The target is a bacterial L-2-amino-thiazoline-4-carboxylic acid hydrolase.

Target sequence: MRCGCFQGERLTTDAGTKSLKGLKKTLFTLPARMVFEMKILACTDDRLDIDFHYCPLVAAWQSQGATNERIAELCDIAMQGDRGIARSFGCKLELGETIANGYDKCEIRFKRLE

Starting binder: QIFRKEKEILLAEILEEMIEAKNNEEAYAALKKKLSGYLDGESVEKVFEKLKDGSFMGAMFLFIHYLFN

Modelled complex:
Amino acid sequence: MRCGCFQGERLTTDAGTKSLKGLKKTLFTLPARMVFEMKILACTDDRLDIDFHYCPLVAAWQSQGATNERIAELCDIAMQGDRGIARSFGCKLELGETIANGYDKCEIRFKRLE
Amino acid sequence: QIFRKEKEILLAEILEEMIEAKNNEEAYAALKKKLSGYLDGESVEKVFEKLKDGSFMGAMFLFIHYLFN
């Protein structure tokens, strides 16, 4: 949904400049959702919860013989920019279980800050 | 199988190259040339715009979007 923005007023738009629904649409595109086997568990004004059930990056790094420590390092670097994007939406990005650490899924959680 | 594995290896290589390209002009140019082999110029530009916004995973997801379209 697009909210009309008025010049010179406080920024308040449901057109998604700060909405988690907009973030979901722009960052987590449908082909990416299919490739990473993403499951959207919740998407509200206060939280966006996504599980990735497959990570082709981890799978490839494992097939190439990379150590678990290197894979975790690469995943952390890859997510650093996304932490900044979360902050720009007034949210914190939290990671729960991850495939890189030997679990069956990655738990990606955006949570609205107070 | 083998085809999926090769695509997964390509995605992992591209992510590593995106990380390298952030701080290295030669790596940036090499990555741009590599992506131009898979995507048209407008799509390559949009992937790099996302990378400049600081999101490696966002740039990766956009690359995947254009690759499958």
């Amino acid at each position: 949904m697009r909210c009309g923005c008025f010049q010179g007023e406080r920024l308040t738009t449901d057109a998604g400049t700060k909405s988690l629904k907009g973030l979901k649409k722009t960052l987590f595109t449908l082909p990416a959702r299919m490739v990473f086997e993403m499951k959207i568990l919740a998407c509200t004004d206060d939280r966006l919860d996504i599980d990735f059930h497959y990570c082709p990056l981890v799978a490839a790094w494992q097939s190439q013989g990379a150590t678990n420590e290197r894979i975790a390092e690469l995943c952390d670097i890859a997510m650093q920019g996304d932490r900044g994007i979360a902050r720009s939406f007034g949210c914190k990005l939290e990671l729960g279980e991850t495939i890189a650490n030997g679990y069956d899924k990655c738990e990606i959680r955006f949570k609205r800050l107070e | 199988q083998i085809f999926r594995k090769e695509k997964e290896i390509l995605l992992a290589e591209i992510l590593e190259e995106m990380i390298e390209a952030k701080n290295n002009e030669e790596a940036y140019a090499a990555l741009k040339k590599k992506l131009s082999g898979y995507l048209d110029g407008e799509s390559v530009e949009k992937v790099f715009e996302k990378l400049k916004d600081g999101s490696f995973m966002g740039a990766m997801f956009l690359f995947i979007h254009y690759l499958f379209n």

All structures and binding outcomes here are computed predictions, untested by experiment.

## E8A+L15R

In helix 1 of the starting binder, our reference, E8 hydrogen-bonds to target Y54, and L15 rests against target L57 and W61. What does E8A+L15R do?

Predicted binding is far weaker. R15 keeps the leucine's neighbours, but A8 loses target Y54. The missing bond and a charge on a greasy surface may both contribute.

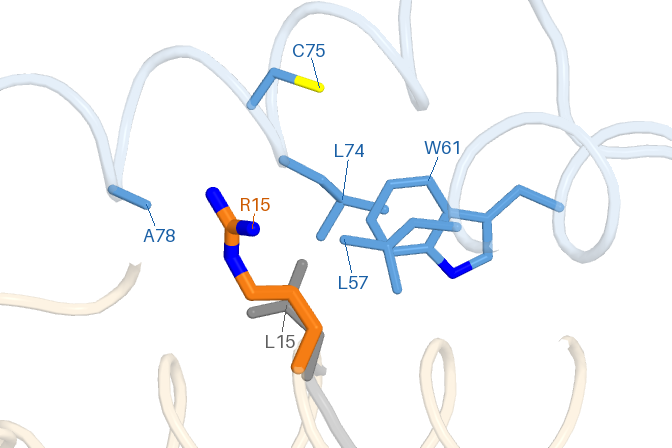
L15R beside target L57 and W61, with the old side chain gray, the new one orange and target residues blue. The close-ups each come from a single predicted structure, whose polar contacts are dashed; a bond that most other predictions lack is treated as absent in the text.

## F61M+I64M

On helix 4, F61 nestles among target L27, F28, A32, F36, M38 and F52, while I64 meets target P31 and V35. How does F61M+I64M fare?

It is expected to hurt badly. M61 retains only target F28, A32 and F52, and M64 shifts from P31 toward A32 and F36. Flexible methionines may fit this hydrophobic surface less snugly.

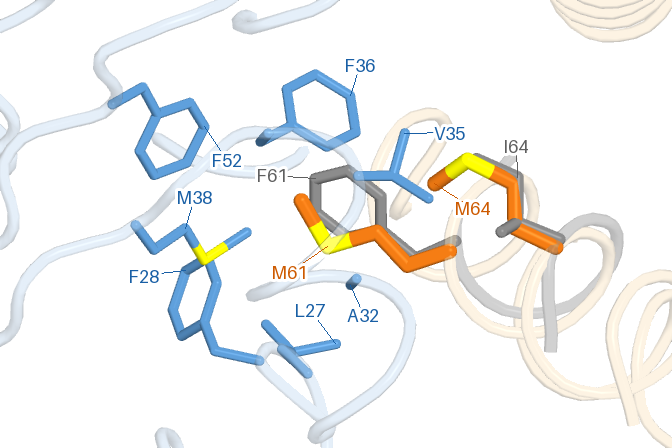
F61M+I64M among target F28, A32, V35, F36 and F52.

## A12I+I64W

A12, on helix 1, touches target L57 and W61, and I64 touches target P31 and V35. What if A12I+I64W enlarges both?

Predicted binding is greatly reduced, and the binder cannot be placed reliably. Crowding is plausible, but there are no dependable contacts to confirm it.

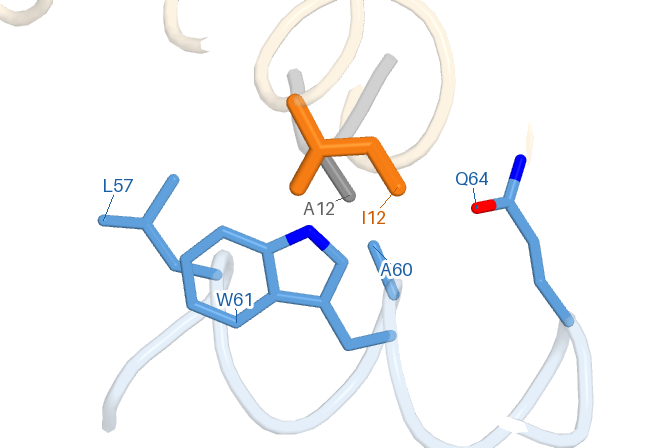
A12I near target L57, A60 and W61.

## E8D+A12L

E8D+A12L shortens the acid bonded to target Y54 and extends the alanine facing target L57 and W61. What follows?

The result is much weaker predicted binding. D8 keeps the bond and L12 adds target A60, yet binder F56 loses target I77. The larger leucine might nudge the binder out of position.

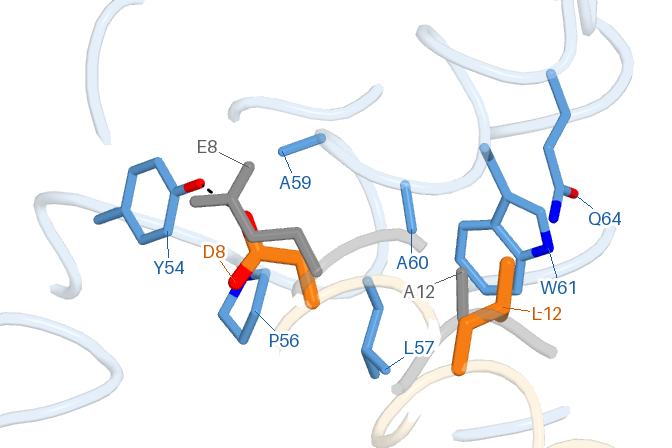
E8D+A12L beside target Y54, P56, A60 and W61.

## L11K+E16K

Along helix 1, L11 leans on target P56 and E16 hydrogen-bonds to target W61. Where does L11K+E16K lead?

Predicted binding falls sharply. Both interactions vanish, and K16 lies near target R70. Charge repulsion probably compounds the losses, despite a new salt bridge from binder E20 to that arginine.

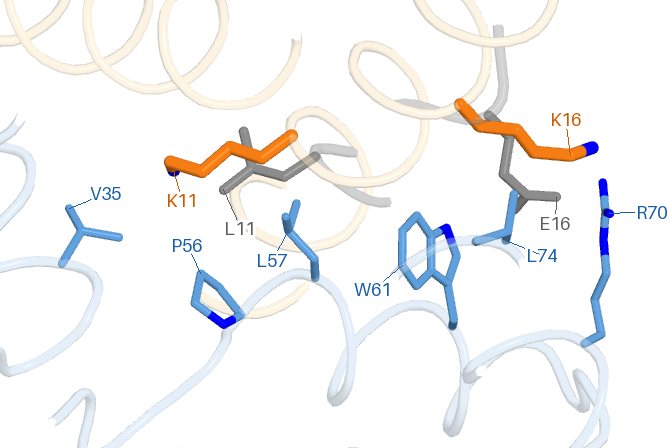
L11K+E16K near target P56, W61 and R70.

## L11W+I64E

L11 contacts target P56, and I64 contacts target P31 and V35. What would you expect from L11W+I64E?

This variant's predicted binding is far weaker. W11 leaves the proline and only grazes target L57, while E64 holds a charge against the same nonpolar neighbours. Either could be costly.

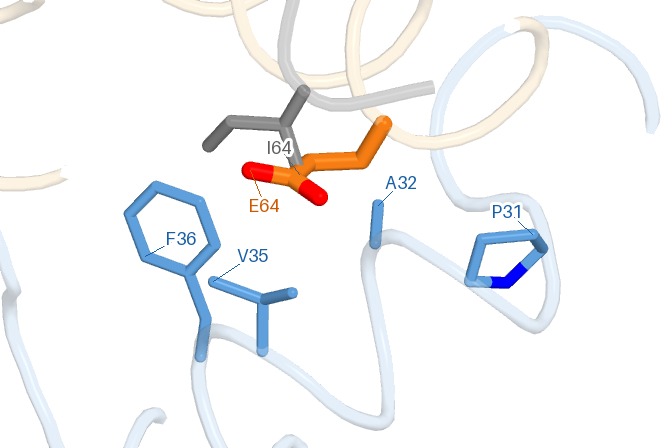
I64E beside target P31 and V35.

## G58P+F61L

In helix 4, G58 skims target L27 and D82, while F61 fills the pocket around target F28 and F52. What comes of G58P+F61L?

Predicted binding is essentially unchanged, and the reference stays. L61 keeps only target F28 and F36, but P58 meets target L27 and I85, and binder H65 hydrogen-bonds to target T29. The gains may offset the losses.

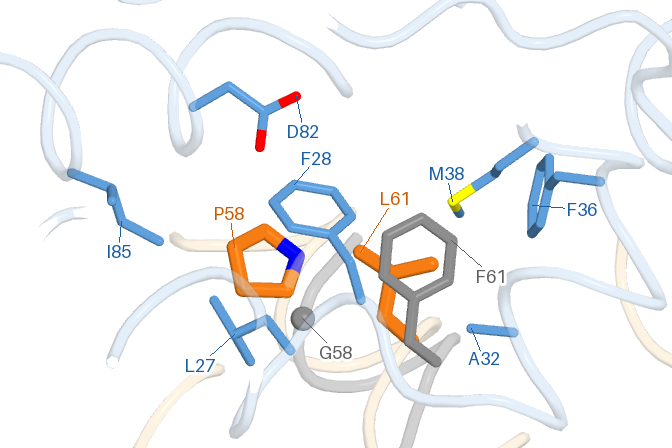
G58P+F61L among target L27, F28, F36 and I85.

## K46R+D53E

Neither K46 nor D53, both on helix 3, holds a steady contact with the target. Does K46R+D53E matter?

Predicted binding is stronger, and this variant becomes the reference. The new side chains make no lasting contact either, but binder Q1 gains hydrogen bonds to target E37 and Y54, and binder I2 reaches target M34. The effect seems indirect, and the contacts do not explain how it arises.

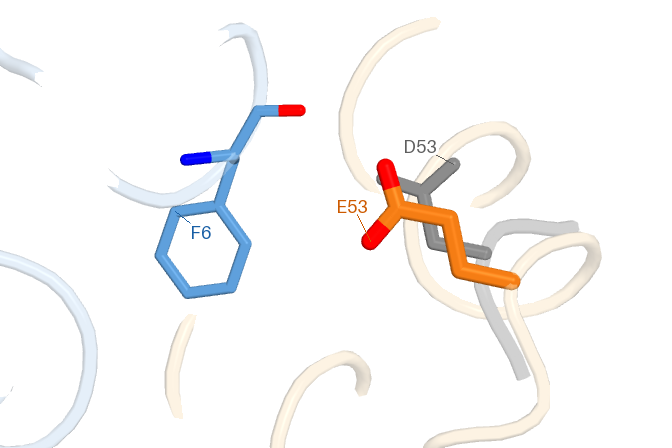
D53E with target F6.

## E8P+I19V

E8 bonds to target Y54, while I19, farther along helix 1, touches target I77. How about E8P+I19V?

The pair is expected to hurt greatly. V19 keeps its partner, but both P8 and binder Q1 lose target Y54. Proline cannot supply the acid's hydrogen bond and may also distort the helix.

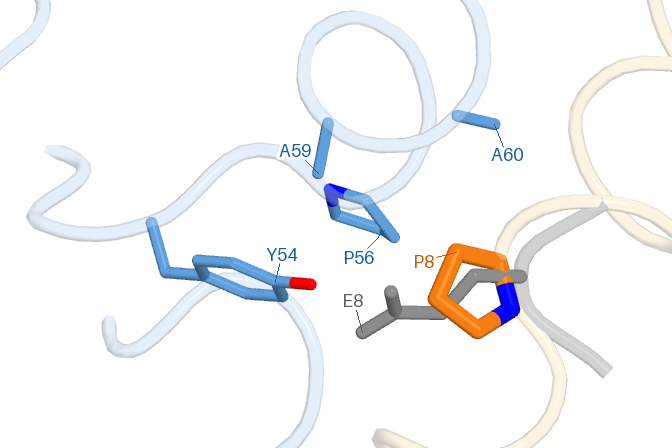
E8P near target Y54, P56 and A60.

## N24S+F68L

Loop residue N24 has no stable target contact, and F68 on helix 4 covers target P31 and V35. What happens with N24S+F68L?

Predicted binding is improved, so both substitutions join the reference. S24 stays unengaged, L68 keeps only target P31, and binder I64 gains target F36. A smaller residue 68 might let the helix settle, though neither substitution is tested alone.

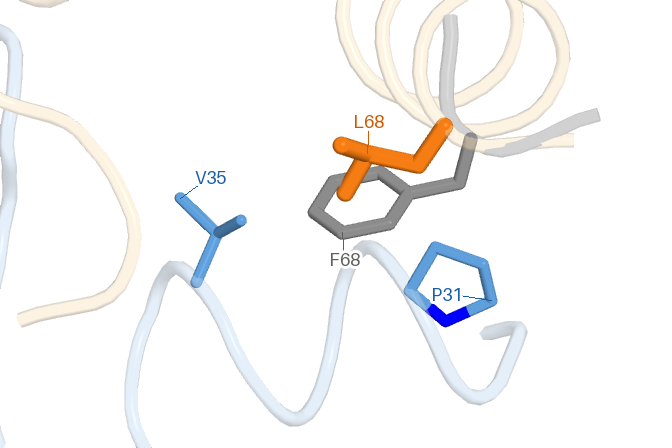
F68L beside target P31 and V35.

## A12R+F56L

A12 now touches just target W61, and F56 on helix 4 lies against target I77 and A78. What does A12R+F56L bring?

It brings far weaker predicted binding. R12 adds a hydrogen bond to target Q64, but L56 merely brushes target A78. Losing the ring, enlarging position 12, or both may outweigh that bond.

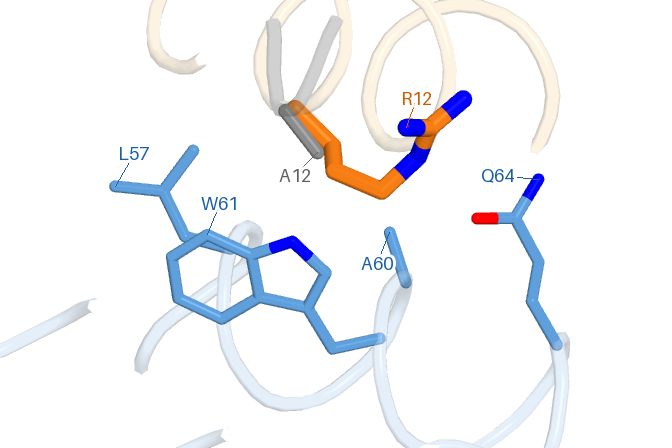
A12R near target A60, W61 and Q64.

## F56H+G58A

With F56 against target I77 and A78, and G58 scarcely reaching target L27 and D82, how does F56H+G58A compare?

Predicted binding is much reduced. Both new residues make only faint contact, and binder M57 loses target F36 and L57. Histidine's smaller, more polar ring probably suits this hydrophobic patch poorly.

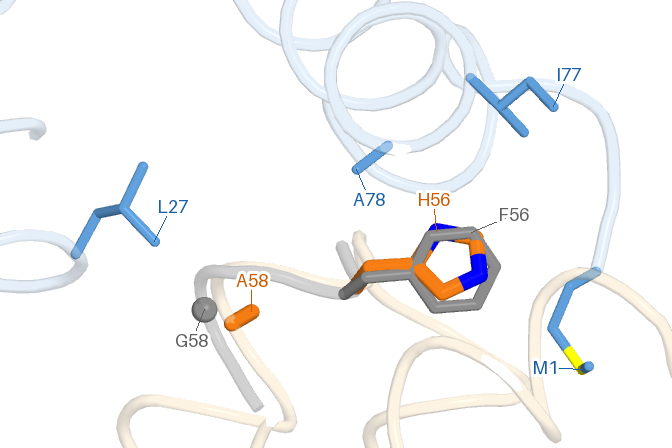
F56H+G58A near target L27, I77 and A78.

## I2V+F61W

I2, in the opening loop, touches target M34 and V35, and F61 occupies the pocket lined by target F28, F36 and F52. What is the effect of I2V+F61W?

Predicted binding holds about level, and neither substitution is kept. V2 preserves its contacts, and the binder's new tryptophan retains the pocket apart from target L27. The pocket apparently accommodates a larger ring.

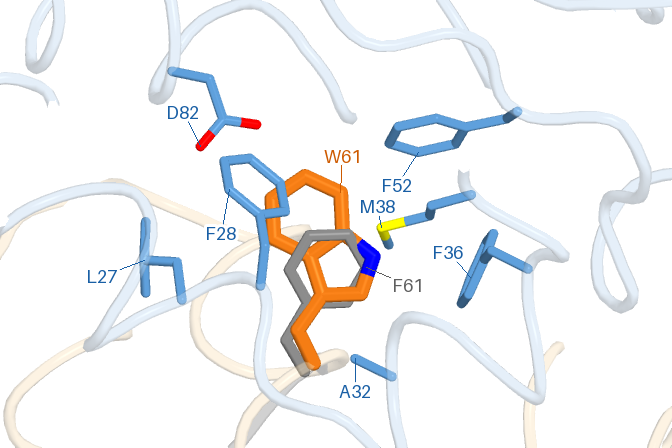
F61W among target F28, F36, M38 and F52.

## I9F+A12Q

On helix 1, I9 grazes target A60, S63 and Q64, while A12 meets target W61. Which way does I9F+A12Q go?

Predicted binding weakens greatly. Both new residues engage target A60 and Q64, but the binder's opening loop loses contacts with target E37 and M34. Added bulk may displace that end of the binder.

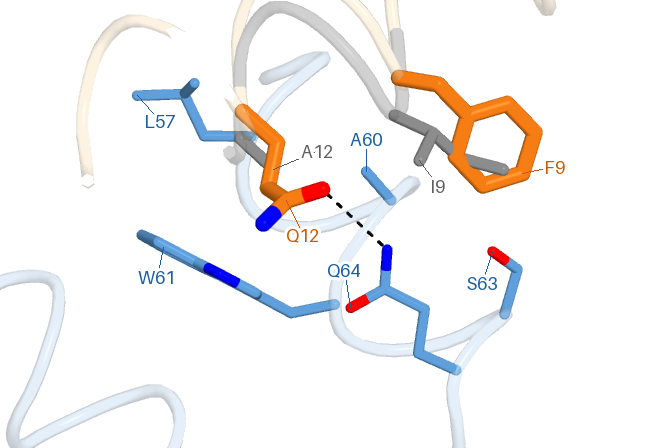
I9F+A12Q beside target A60, W61 and Q64.

## I9L+F56Y

I9 lies loosely near target A60 and Q64, and F56 rests on target I77 and A78. What about I9L+F56Y?

There is little change in predicted binding, so the reference stands. L9 sits closer to those neighbours and Y56 keeps the phenylalanine's partners, suggesting that a six-membered aromatic ring suits position 56.

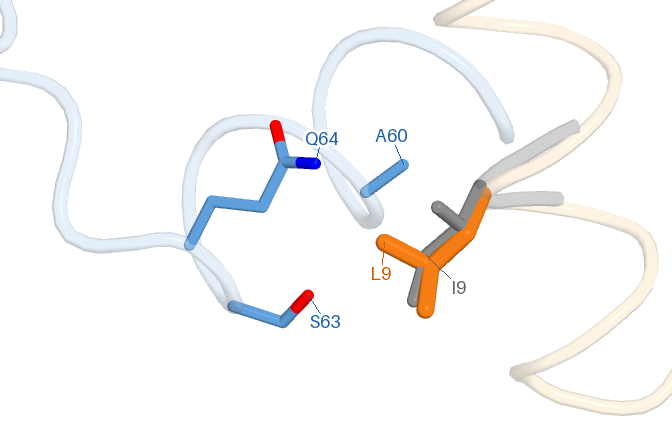
I9L near target A60, S63 and Q64.

## K5F+L11F

K5 on helix 1 lightly brushes target Y54, A59 and S63, and L11 sits against target P56. How do the rings of K5F+L11F fare?

They are expected to hurt substantially. F5 meets target S63, F11 trades target P56 for V35, and the opening loop sheds contacts. Every replacement of L11 so far abandons P56, suggesting that leucine's shape matters.

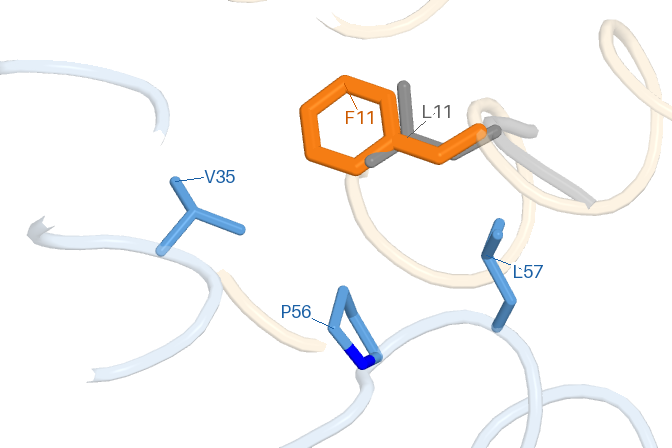
L11F near target V35, P56 and L57.

## I19E+M57W

I19 touches target I77, while M57 on helix 4 spans target F36, L57, A78 and D82. What results from I19E+M57W?

Predicted binding is far weaker. W57 reaches new target residues, including M79, L93 and I108, but other helix 4 contacts disappear. The tryptophan may shift that helix, and E19's charge against target I77 could add a penalty.

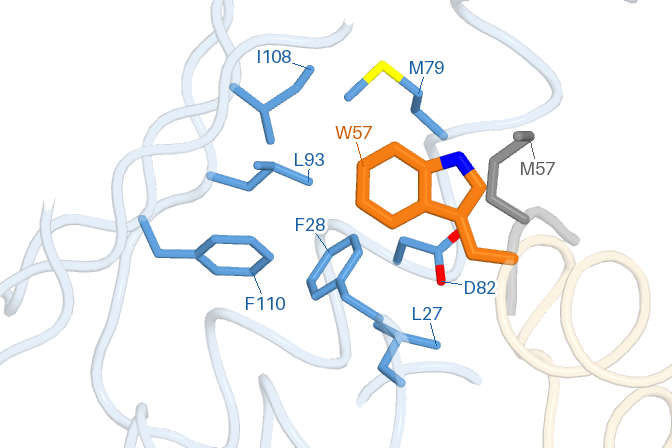
M57W among target M79, D82, L93 and I108.

## What the target wants

The best design overall carries K46R+D53E and N24S+F68L.

Final sequence: QIFRKEKEILLAEILEEMIEAKNSEEAYAALKKKLSGYLDGESVERVFEKLKEGSFMGAMFLFIHYLLN

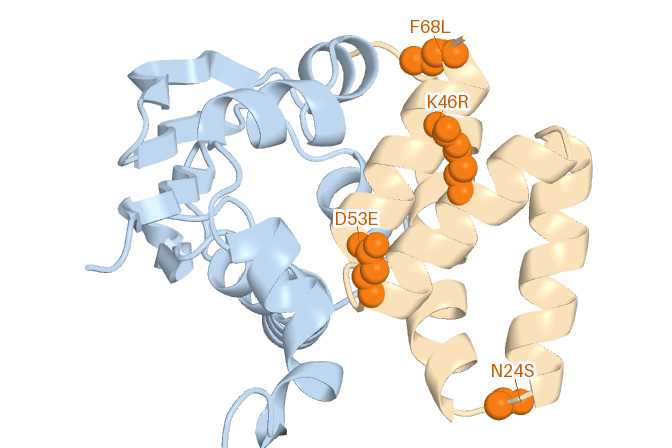
The final complex, with the target pale blue, the binder pale orange and side chains changed from the start as orange spheres.

The predictions favor an interface carried by helices 1 and 4, with the opening loop reaching target M34, E37 and Y54. Because substitutions come in pairs, preferences at single positions remain inferences.

On helix 1, they favor glutamates at 8 and 16 to hydrogen-bond with target Y54 and W61, leucine at 11 against target P56, a small alanine at 12, and nonpolar residues at 15 and 19.

On helix 4, they favor phenylalanine or tyrosine at 56, methionine at 57, isoleucine at 64 and, tentatively, leucine at 68. Position 61 appears more forgiving, accepting phenylalanine, tryptophan or, alongside P58, leucine.

The predictions argue against bulk at 12, charges on hydrophobic patches and a positive residue near target R70. They also caution against judging a substitution by its own new contacts, since those often come with losses elsewhere.